# Designing a minibinder against a methyltransferase

The target is a methyltransferase, with this sequence: MIADDATTTPSAEPPAEPPAAMWPDLRRLAHDARGFMPVEEGDLLHAEARGRAPHGPLLEVGTWCGKSAVYLGAAVRAAREAGAPDAVVFTIDHHRGSEENQPGWEYHDPTLVDPHAGRIDTLPFFRRTMVDAGMEDEVVAIVGRAPLVARWWRTPLSMLFVDGGHTDEHVTNDYLGFGRWVAPGGSLVFHDVFEHPEDGGQAPWRCYRRALESGCWGQTHELGSMRILRRVRGEAGDSVAGRWRPEIRPRPHHAPR

The starting binder: MIVVSPGPERSRQLVPIFFGPDRLDSEAARALRALVERAEAENPGEVVEVDVTELLERFRRDR

Computed backbone of the complex, before any changes:
Amino acid sequence: MIADDATTTPSAEPPAEPPAAMWPDLRRLAHDARGFMPVEEGDLLHAEARGRAPHGPLLEVGTWCGKSAVYLGAAVRAAREAGAPDAVVFTIDHHRGSEENQPGWEYHDPTLVDPHAGRIDTLPFFRRTMVDAGMEDEVVAIVGRAPLVARWWRTPLSMLFVDGGHTDEHVTNDYLGFGRWVAPGGSLVFHDVFEHPEDGGQAPWRCYRRALESGCWGQTHELGSMRILRRVRGEAGDSVAGRWRPEIRPRPHHAPR
Amino acid sequence: MIVVSPGPERSRQLVPIFFGPDRLDSEAARALRALVERAEAENPGEVVEVDVTELLERFRRDR
């Protein structure tokens, strides 16, 4: 899949190199890992990550059992083989699942319950996925709550994939806390963007719209529930909050300009 | 609590995360590097969790 200008350049170009594609065995492992991501969205995620990995660390917030981490880790591996030996992807997850993953809820998987705690624990499954994919060197796991990690985060990112909790609070905190670290030209990727409530929860859509309205980002791709933006204003570390709306709880020291 | 998994060259990858590329030789950065490298040396070839929360709190600063 060639993601970067598929809508504007349908003409044939000289075949200098093969299209950027994920190794079939790793793609199969990613597909078979627990979780839901249509293969075409995984391919797009991988392709974007492959272009960004040489330019700085990638970060995924919300990794669960490691499906998306395989797509991202494969991109890191490809970048390392192509001359970017410092390429790396970090994952952040507390591994206890969100509300919709708990017993009695729509997306509950009882095989993920820790019998001693009676609660979800995805960390052993994530670790197995990383071992099976051979990516323990490419993927650096940070186990903890995303807002706590964001408090101390200080490094520019070439790509942020927001795939954690789906409440407004969770998505907004991930966006504000980590989106500010995306360097100019770096990518911000949202998953599960549903504009209409009959298709799914709308918190990622509201945050994605907020990002666009901030003026900090330009959209480059849309496929299924996935949206890819690139940073067009500000430096890594600069706020991406943008203008506050009256119906959104404003932060006191970030009032509208 | 923030827990990270040590591995080969993990300190080189993790230290810039929390202290930025321009502060890699600070006291805080050296402390984190030592913590991760010790965990790696004590657990060769193993994936172990390293709790960095107390260290980060000790060296908290405004940027």
């Amino acid at each position: 899949m060639i993601a970067d200008d598929a809508t504007t350049t349908p003409s044939a170009e000289p075949p200098a190199e093969p299209p950027a594609a994920m190794w079939p065995d790793l793609r199969r492992l990613a597909h078979d890992a627990r979780g839901f991501m249509p293969v075409e969205e995984g391919d797009l995620l991988h392709a974007e990550a492959r272009g960004r990995a040489p330019h700085g660390p990638l970060l995924e917030v919300g990794t669960w059992c490691g499906k998306s981490a395989v797509y991202l880790g494969a991109a890191v591996r490809a970048a390392r083989e192509a001359g970017a030996p410092d390429a790396v992807v970090f994952t952040i997850d507390h591994h206890r699942g969100s509300e919709e993953n708990q017993p009695g809820w729509e997306y509950h998987d009882p095989t993920l319950v820790d019998p001693h705690a009676g609660r979800i624990d995805t960390l052993p499954f994530f670790r197995r996925t990383m071992v099976d994919a051979g990516m323990e060197d490419e993927v650096v796991a940070i186990v903890g709550r995303a807002p706590l990690v964001a408090r101390w985060w200080r490094t520019p990112l070439s790509m942020l994939f927001v795939d954690g909790g789906h409440t407004d609070e969770h998505v907004t905190n991930d966006y504000l806390g980590f989106g500010r670290w995306v360097a100019p030209g770096g990518s911000l990727v949202f998953h599960d963007v549903f504009e209409h409530p009959e298709d799914g929860g709308q918190a990622p859509w509201r945050c994605y719209r907020r990002a666009l309205e901030s003026g900090c980002w330009g959209q480059t791709h849309e496929l299924g529930s996935m949206r890819i933006l690139r940073r067009v204003r500000g430096e890594a570390g600069d706020s991406v909050a943008g203008r506050w709306r009256p119906e959104i709880r404003p932060r006191p020291h970030h009032a509208p300009r | 609590m923030i827990v990270v998994s040590p591995g080969p060259e993990r300190s080189r990858q993790l230290v810039p995360i929390f202290f930025g590329p321009d502060r890699l030789d600070s006291e805080a950065a050296r402390a984190l590097r030592a913590l991760v490298e010790r965990a790696e040396a004590e657990n060769p070839g193993e994936v172990v969790e390293v709790d960095v929360t107390e260290l980060l709190e000790r060296f908290r600063r405004d940027r």

Every structure and outcome here reflects how a computational model sees the interface, and none is a laboratory measurement.

## Step 1

Does replacing binder residues Q to D at position 13, P to R at position 16 and R to G at position 60 bring stronger predicted binding than the starting design's?

No, predicted binding weakens. Originally, binder P16 makes a backbone hydrogen bond to target T155, while Q13 brushes the target around V88 and R60 grazes target W152. The variant cannot be placed reliably, so its contacts are unknown. The starting sequence remains the working design.

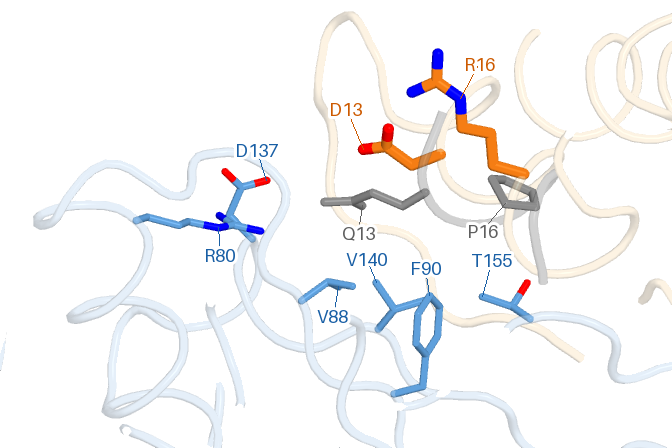
Q to D at position 13 and P to R at position 16, with old side chains gray, new ones orange, and target residues, including V88, F90 and T155, blue. In every panel, a dashed line is a polar contact in that particular model; the text follows the consensus of the predictions, so the two can differ.

## Step 2

Do F to H at position 19, E to L at position 57 and R to K at position 60 raise, lower or preserve predicted binding?

They lower it and are dropped. Binder E57 forms a salt bridge with target R151, which uncharged leucine cannot maintain. That loss may contribute, but the variant has no dependable pose to confirm it.

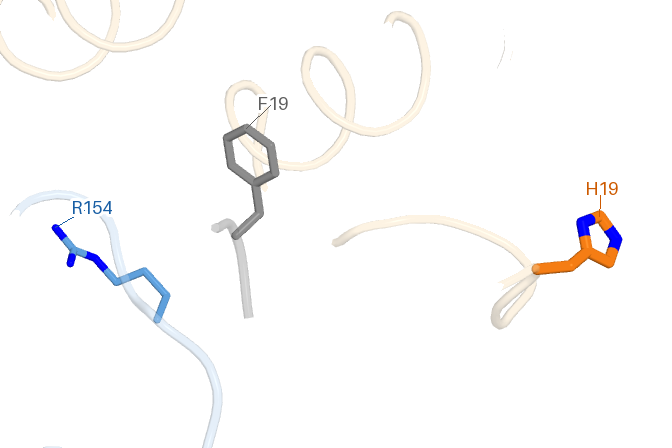
F to H at position 19 beside target R154, overlaid on the working design's pose.

## Step 3

Is a variant with L to Q at position 14, F to K at position 19 and L to I at position 56 predicted to bind better than, worse than or the same as the working design?

Worse, so it is set aside. Binder L14 rests against target V140, and binder L56 against target W152. Polar glutamine may suit the valine poorly, though the variant's placement is too uncertain to tell.

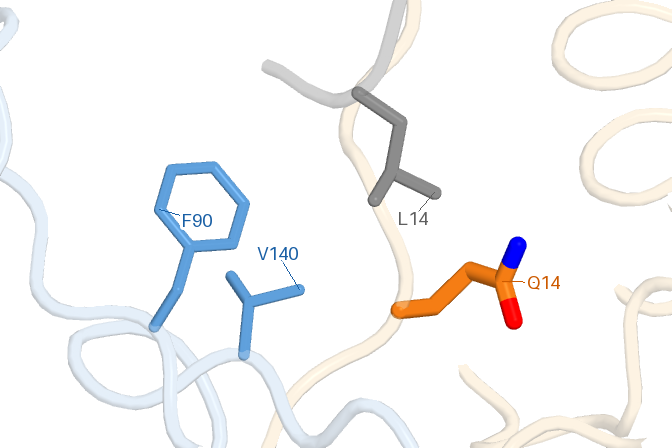
L to Q at position 14 near target F90 and V140, overlaid on the working design's pose.

## Step 4

Is the combination of P to R at position 8, L to V at position 14 and R to M at position 60 expected to enhance or reduce affinity?

It is expected to reduce affinity and is not kept. Binder P8 and R60 only skim the target, whereas L14 packs against target V140. A shorter valine might reach that residue less well, but no trustworthy pose emerges.

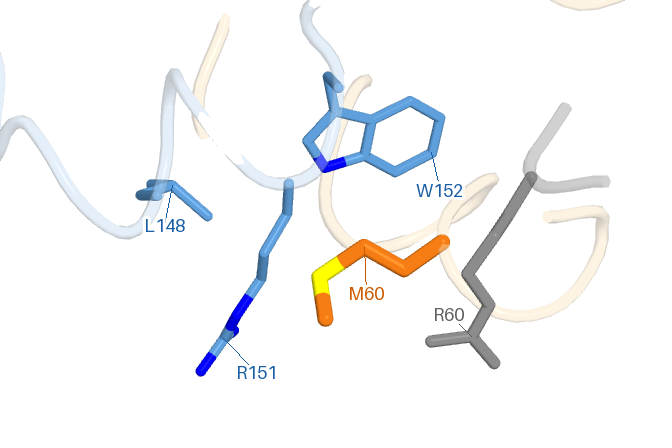
R to M at position 60 with target L148, R151 and W152.

## Step 5

How should a variant with L to R at position 14 and I to M at position 17 rank against the working design in predicted binding?

Below it, so neither replacement stays. Binder L14 covers target V140, and binder I17 nestles against target F90, W153 and T155. A charge or a more flexible chain could disturb this largely nonpolar patch, although the new contacts are unresolved.

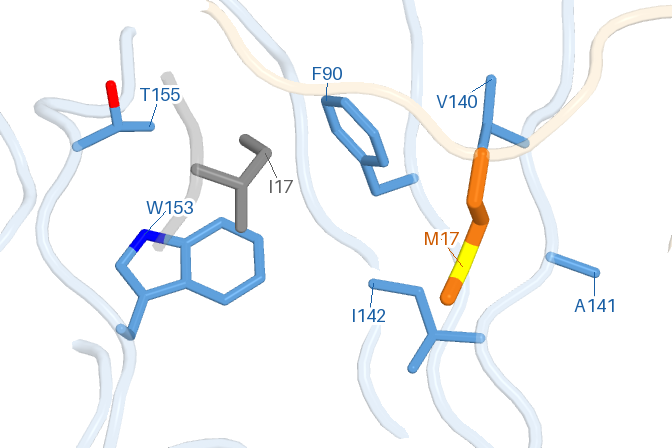
I to M at position 17 near target F90, W153 and T155, overlaid on the working design's pose.

## Step 6

Do S to N at position 5, L to V at position 14 and G to Y at position 20 strengthen predicted binding?

No, it weakens, and the working design stands. Binder S5 and G20 lightly touch target A141 and R154, respectively, and the variant finds no clear placement. Every variant lacking binder L14 has fared worse, which suggests that leucine matters, but it has never changed alone.

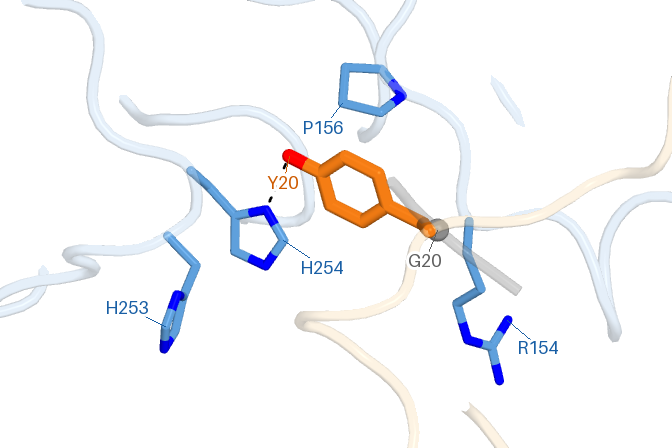
G to Y at position 20 with target R154, P156, H253 and H254.

## Step 7

Do I to V at position 2, G to L at position 20 and E to I at position 49 raise, lower or preserve modelled binding?

They lower it and are discarded. Binder I2 lies against target L148 and V149, and binder E49 pairs with target R127. Trimming the first and removing the charge of the second could both be costly, but the variant's pose is uncertain.

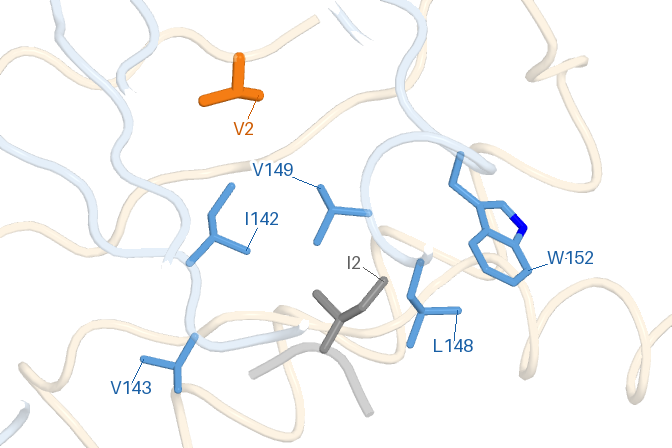
I to V at position 2 near target L148 and V149, overlaid on the working design's pose.

## Step 8

Are P to E at position 8, E to V at position 49 and L to A at position 56 together expected to enhance or reduce affinity?

The expectation is reduced affinity, so nothing carries forward. Valine cannot form binder E49's salt bridge with target R127, and alanine offers target W152 less surface than leucine does. Without a reliable pose, both explanations are tentative.

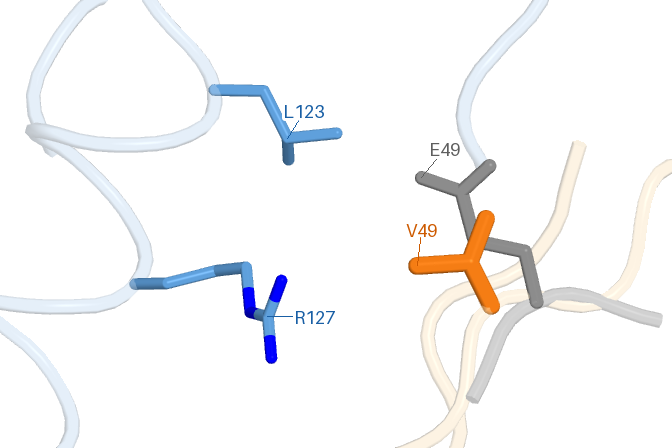
E to V at position 49 with target L123 and R127.

## Step 9

Where does a variant with Q to G at position 13 and P to A at position 21 rank against the working design in predicted binding?

Below it, and it is dropped. Binder Q13 meets the target only lightly, P21 has no lasting contact, and the variant cannot be positioned with confidence. The contacts offer no explanation, though glycine may loosen the binder's first helix.

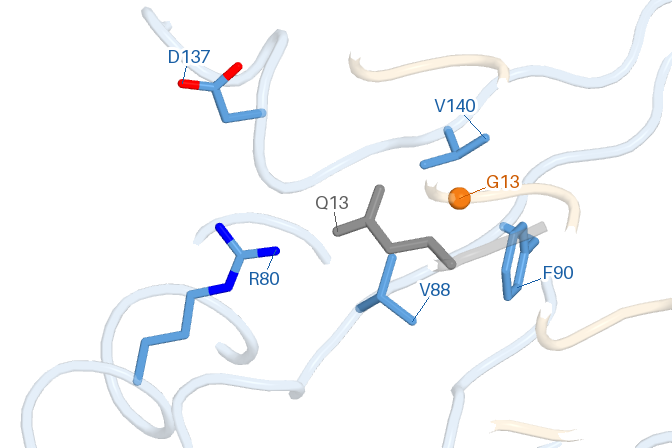
Q to G at position 13 with target R80, V88, F90, D137 and V140.

## Step 10

Do S to Y at position 5 and P to L at position 6 bring stronger predicted binding than the working design's?

Yes, far stronger, and this becomes the working design. Both positions lie in the binder's first strand, where S5 only grazed target A141 and P6 had no steady contact. Now Y5 packs against target L123, R127 and V143 and shares a backbone hydrogen bond with A141, while binder L6 covers target V140.

Binder G7 gains a backbone hydrogen bond with target E136 as binder R10 loses its bond there, and the salt bridge from binder E49 to target R127 disappears. Tyrosine plausibly supplies a broad packing surface, while removing proline may help the strand pair with the target's. The two contributions are not separated here.

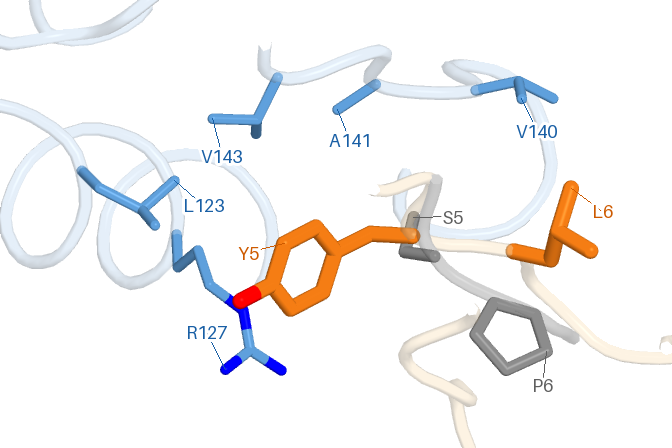
S to Y at position 5 and P to L at position 6 with target L123, R127, V140, A141 and V143.

## Step 11

Do Y to T at position 5, Q to E at position 13 and I to V at position 17 raise, lower or preserve predicted binding?

They lower it sharply and are not kept. Binder T5 retains the backbone bond with target A141 but none of tyrosine's packing, and binder L6 leaves target V140. Binder E13 loses glutamine's hydrogen bond to the backbone of target D86 and its packing against V88, perhaps through repulsion between the two acids. Binder V17 still meets target F90 and W153, but gives up packing with T155 and the backbone bond with R154.

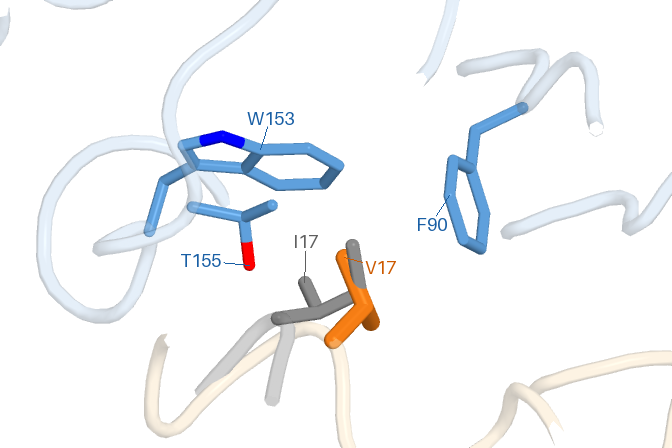
I to V at position 17 with target F90, W153 and T155.

## Step 12

Is pairing Y to W at position 5 with L to A at position 56 expected to enhance or reduce affinity?

It is expected to reduce affinity greatly, so the working design stands. Binder W5 lies against target V140, abandoning L123, R127, V143 and the backbone bond with A141. Binder A56 still contacts target W152, now joined by binder F59. The losses therefore point toward position 5, where tryptophan may be too bulky for tyrosine's site.

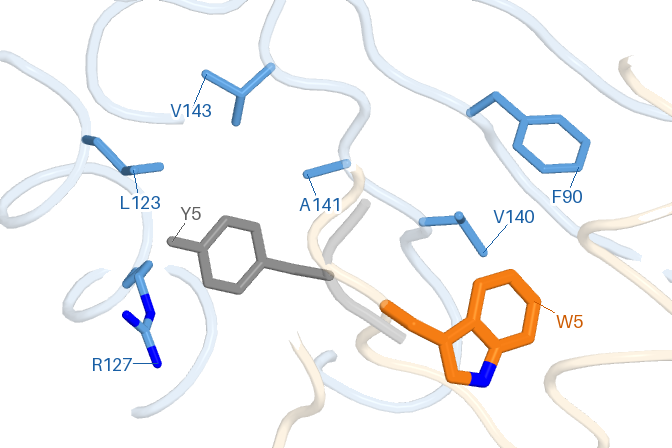
Y to W at position 5 with target L123, R127, V140, A141 and V143.

## Step 13

How should a variant with E to S at position 9, P to E at position 21 and A to P at position 28 rank against the working design in predicted binding?

Above it, and all three replacements carry forward. Binder S9, in a loop, lightly touches target D137, whereas E9 had no steady contact. Positions 21 and 28 make no lasting contact before or after. Removing a negative charge near the aspartate may help, but the contacts explain little of the gain.

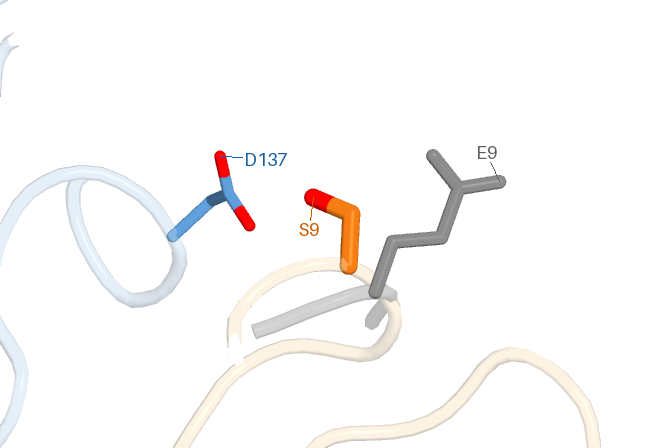
E to S at position 9 beside target D137.

## Step 14

Do V to D at position 4, Y to D at position 5 and V to T at position 47 strengthen predicted binding?

No, it becomes far weaker, and the variant is discarded. Binder V4 packs against target I142, Y5 against target L123, R127 and V143, and V47 against target E136. No dependable pose remains. Two adjacent aspartates probably suit neither the binder's strand nor the nonpolar side chains facing it.

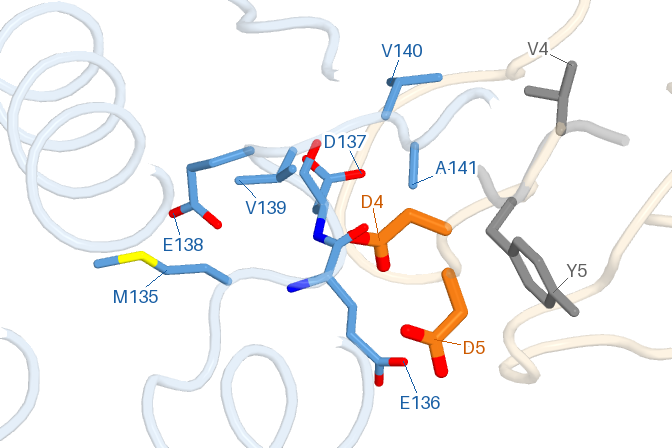
V to D at position 4 and Y to D at position 5 with target M135 through A141, overlaid on the working design's pose.

## Step 15

Do Y to V at position 5 and Q to L at position 13 raise, lower or preserve computed binding?

They lower it, so neither stays. Binder V5 keeps the backbone bond with target A141 and packs against R127 and A141, but misses L123 and V143. Binder L13 touches target D86 and V88, yet lacks glutamine's amide for hydrogen bonding to the D86 backbone. The salt bridge between binder E49 and target R127 returns, apparently without making up the difference.

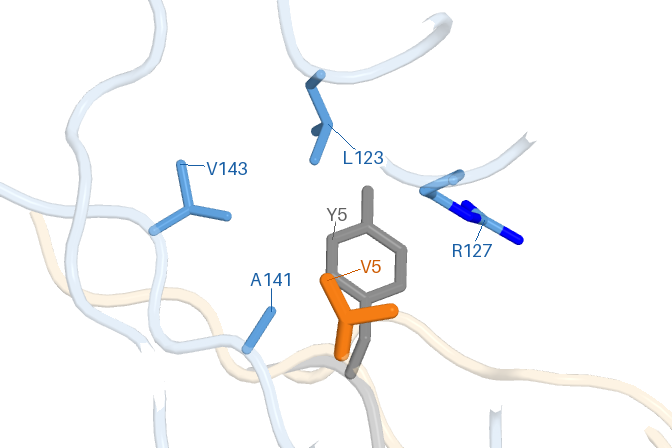
Y to V at position 5 with target L123, R127, A141 and V143.

## Step 16

Is a variant with I to A at position 17, E to R at position 40 and V to I at position 48 predicted to bind better than, worse than or the same as the working design?

Better, and it becomes the working design. Binder A17 gives up isoleucine's packing against target T155 but still meets F90 and W153, and its backbone now bonds with the backbones of both R154 and T155. Binder positions 40 and 48 remain without steady target contacts.

Elsewhere, binder Y5 adds packing with target A141, S9 a backbone hydrogen bond to target D137, and R10 packing with target R80, while P16 loses its bond to target T155. The smaller alanine may let the helix settle more snugly, but its effect is not isolated.

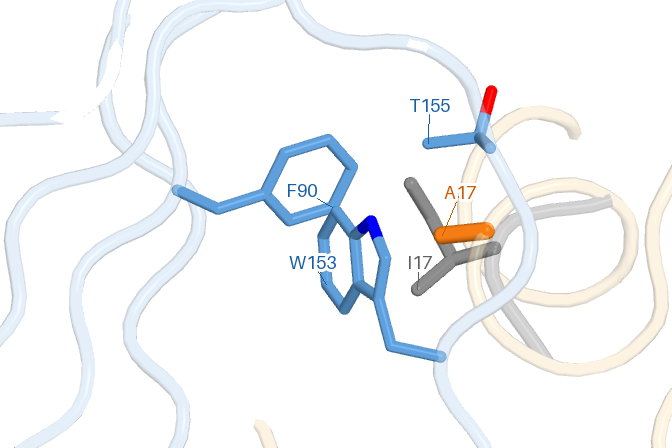
I to A at position 17 with target F90, W153 and T155.

## Step 17

Are Y to A at position 5, R to Q at position 10 and P to S at position 16 together expected to enhance or reduce affinity?

They are expected to reduce it greatly and are dropped. Binder A5 keeps only the backbone bond with target A141. Binder Q10 avoids arginine's like-charge encounter with target R80, but trades contacts with R80 and P85 for packing with V140 and a bond to the D137 backbone. Position 16 stays peripheral.

Binder A17 also loses its backbone bond with target T155, and F18 its packing with target V149, although E49 regains its salt bridge. Loss of the tyrosine ring is a likely contributor to the decline.

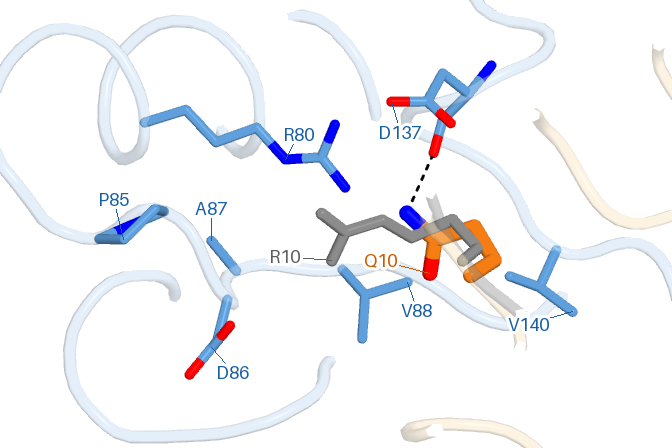
R to Q at position 10 with target R80, P85, D137 and V140.

## Step 18

Where does a variant with Y to A at position 5, S to A at position 9 and G to N at position 20 rank against the working design in predicted binding?

Far below it, so it is set aside. The alanines remove the ring that binder Y5 lays against target L123, R127 and V143, and the hydroxyl with which binder S9 bonds to target D137. Either loss could matter, but the variant's placement is unresolved.

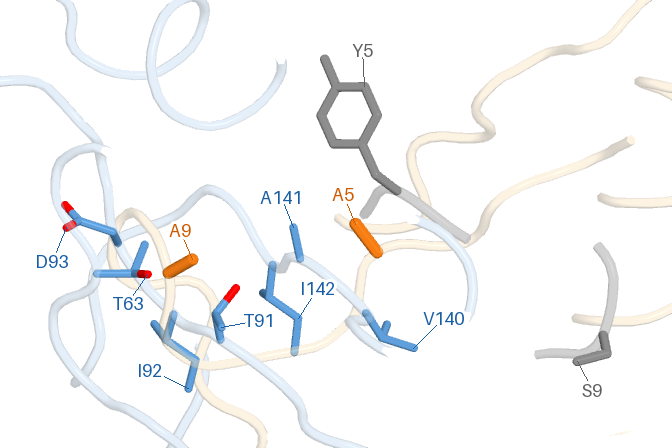
Y to A at position 5 and S to A at position 9 with target residues including V140, A141 and I142, overlaid on the working design's pose.

## The resulting design

The best design comes from step 16 and includes the replacements from steps 10 and 13. It has a confidently modelled interface and is predicted to bind far better than the start.

Its sequence: MIVVYLGPSRSRQLVPAFFGEDRLDSEPARALRALVERARAENPGEVIEVDVTELLERFRRDR

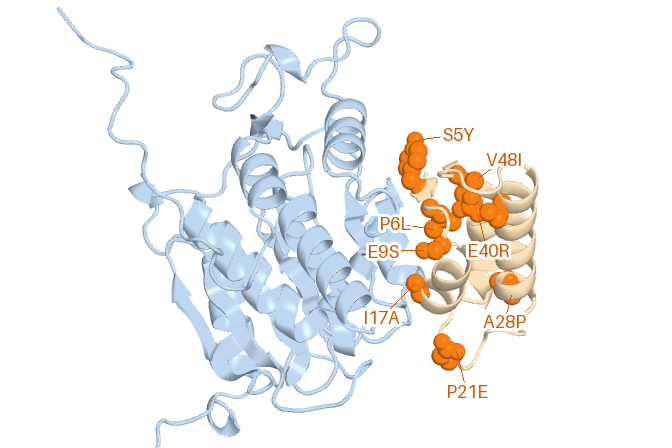
The whole final complex, with the target pale blue, the binder pale orange and side chains that differ from the start as orange spheres.

## What this target wants from a binder

The predictions favor a binder strand paired with the target's, through backbone hydrogen bonds from binder V3 and Y5 to target V143 and A141. Nonpolar side chains accompany that pairing: binder I2 against target L148 and V149, V4 against target I142, and L6 against target V140. Tyrosine is the favored residue at position 5, where it spans target L123, R127 and V143. Every variant that replaces it ranks lower, although each carries other replacements too.

The predictions also favor nonpolar cover for the target's aromatic residues. Alanine suffices at binder position 17 against target F90 and W153, with its backbone bonded to R154 and T155, while binder F18, F19, L56 and R60 gather around target W152. Neutral hydrogen-bonding side chains suit the acidic loops, with binder S9 at target D137 and binder Q13 at the backbone of target D86.

The modelled results argue against aspartates at binder positions 4 and 5, a smaller or bulkier residue in place of Y5, and giving up Q13 or, more tentatively, L14. The salt bridge from binder E49 to target R127 appears dispensable when tyrosine packs against that arginine.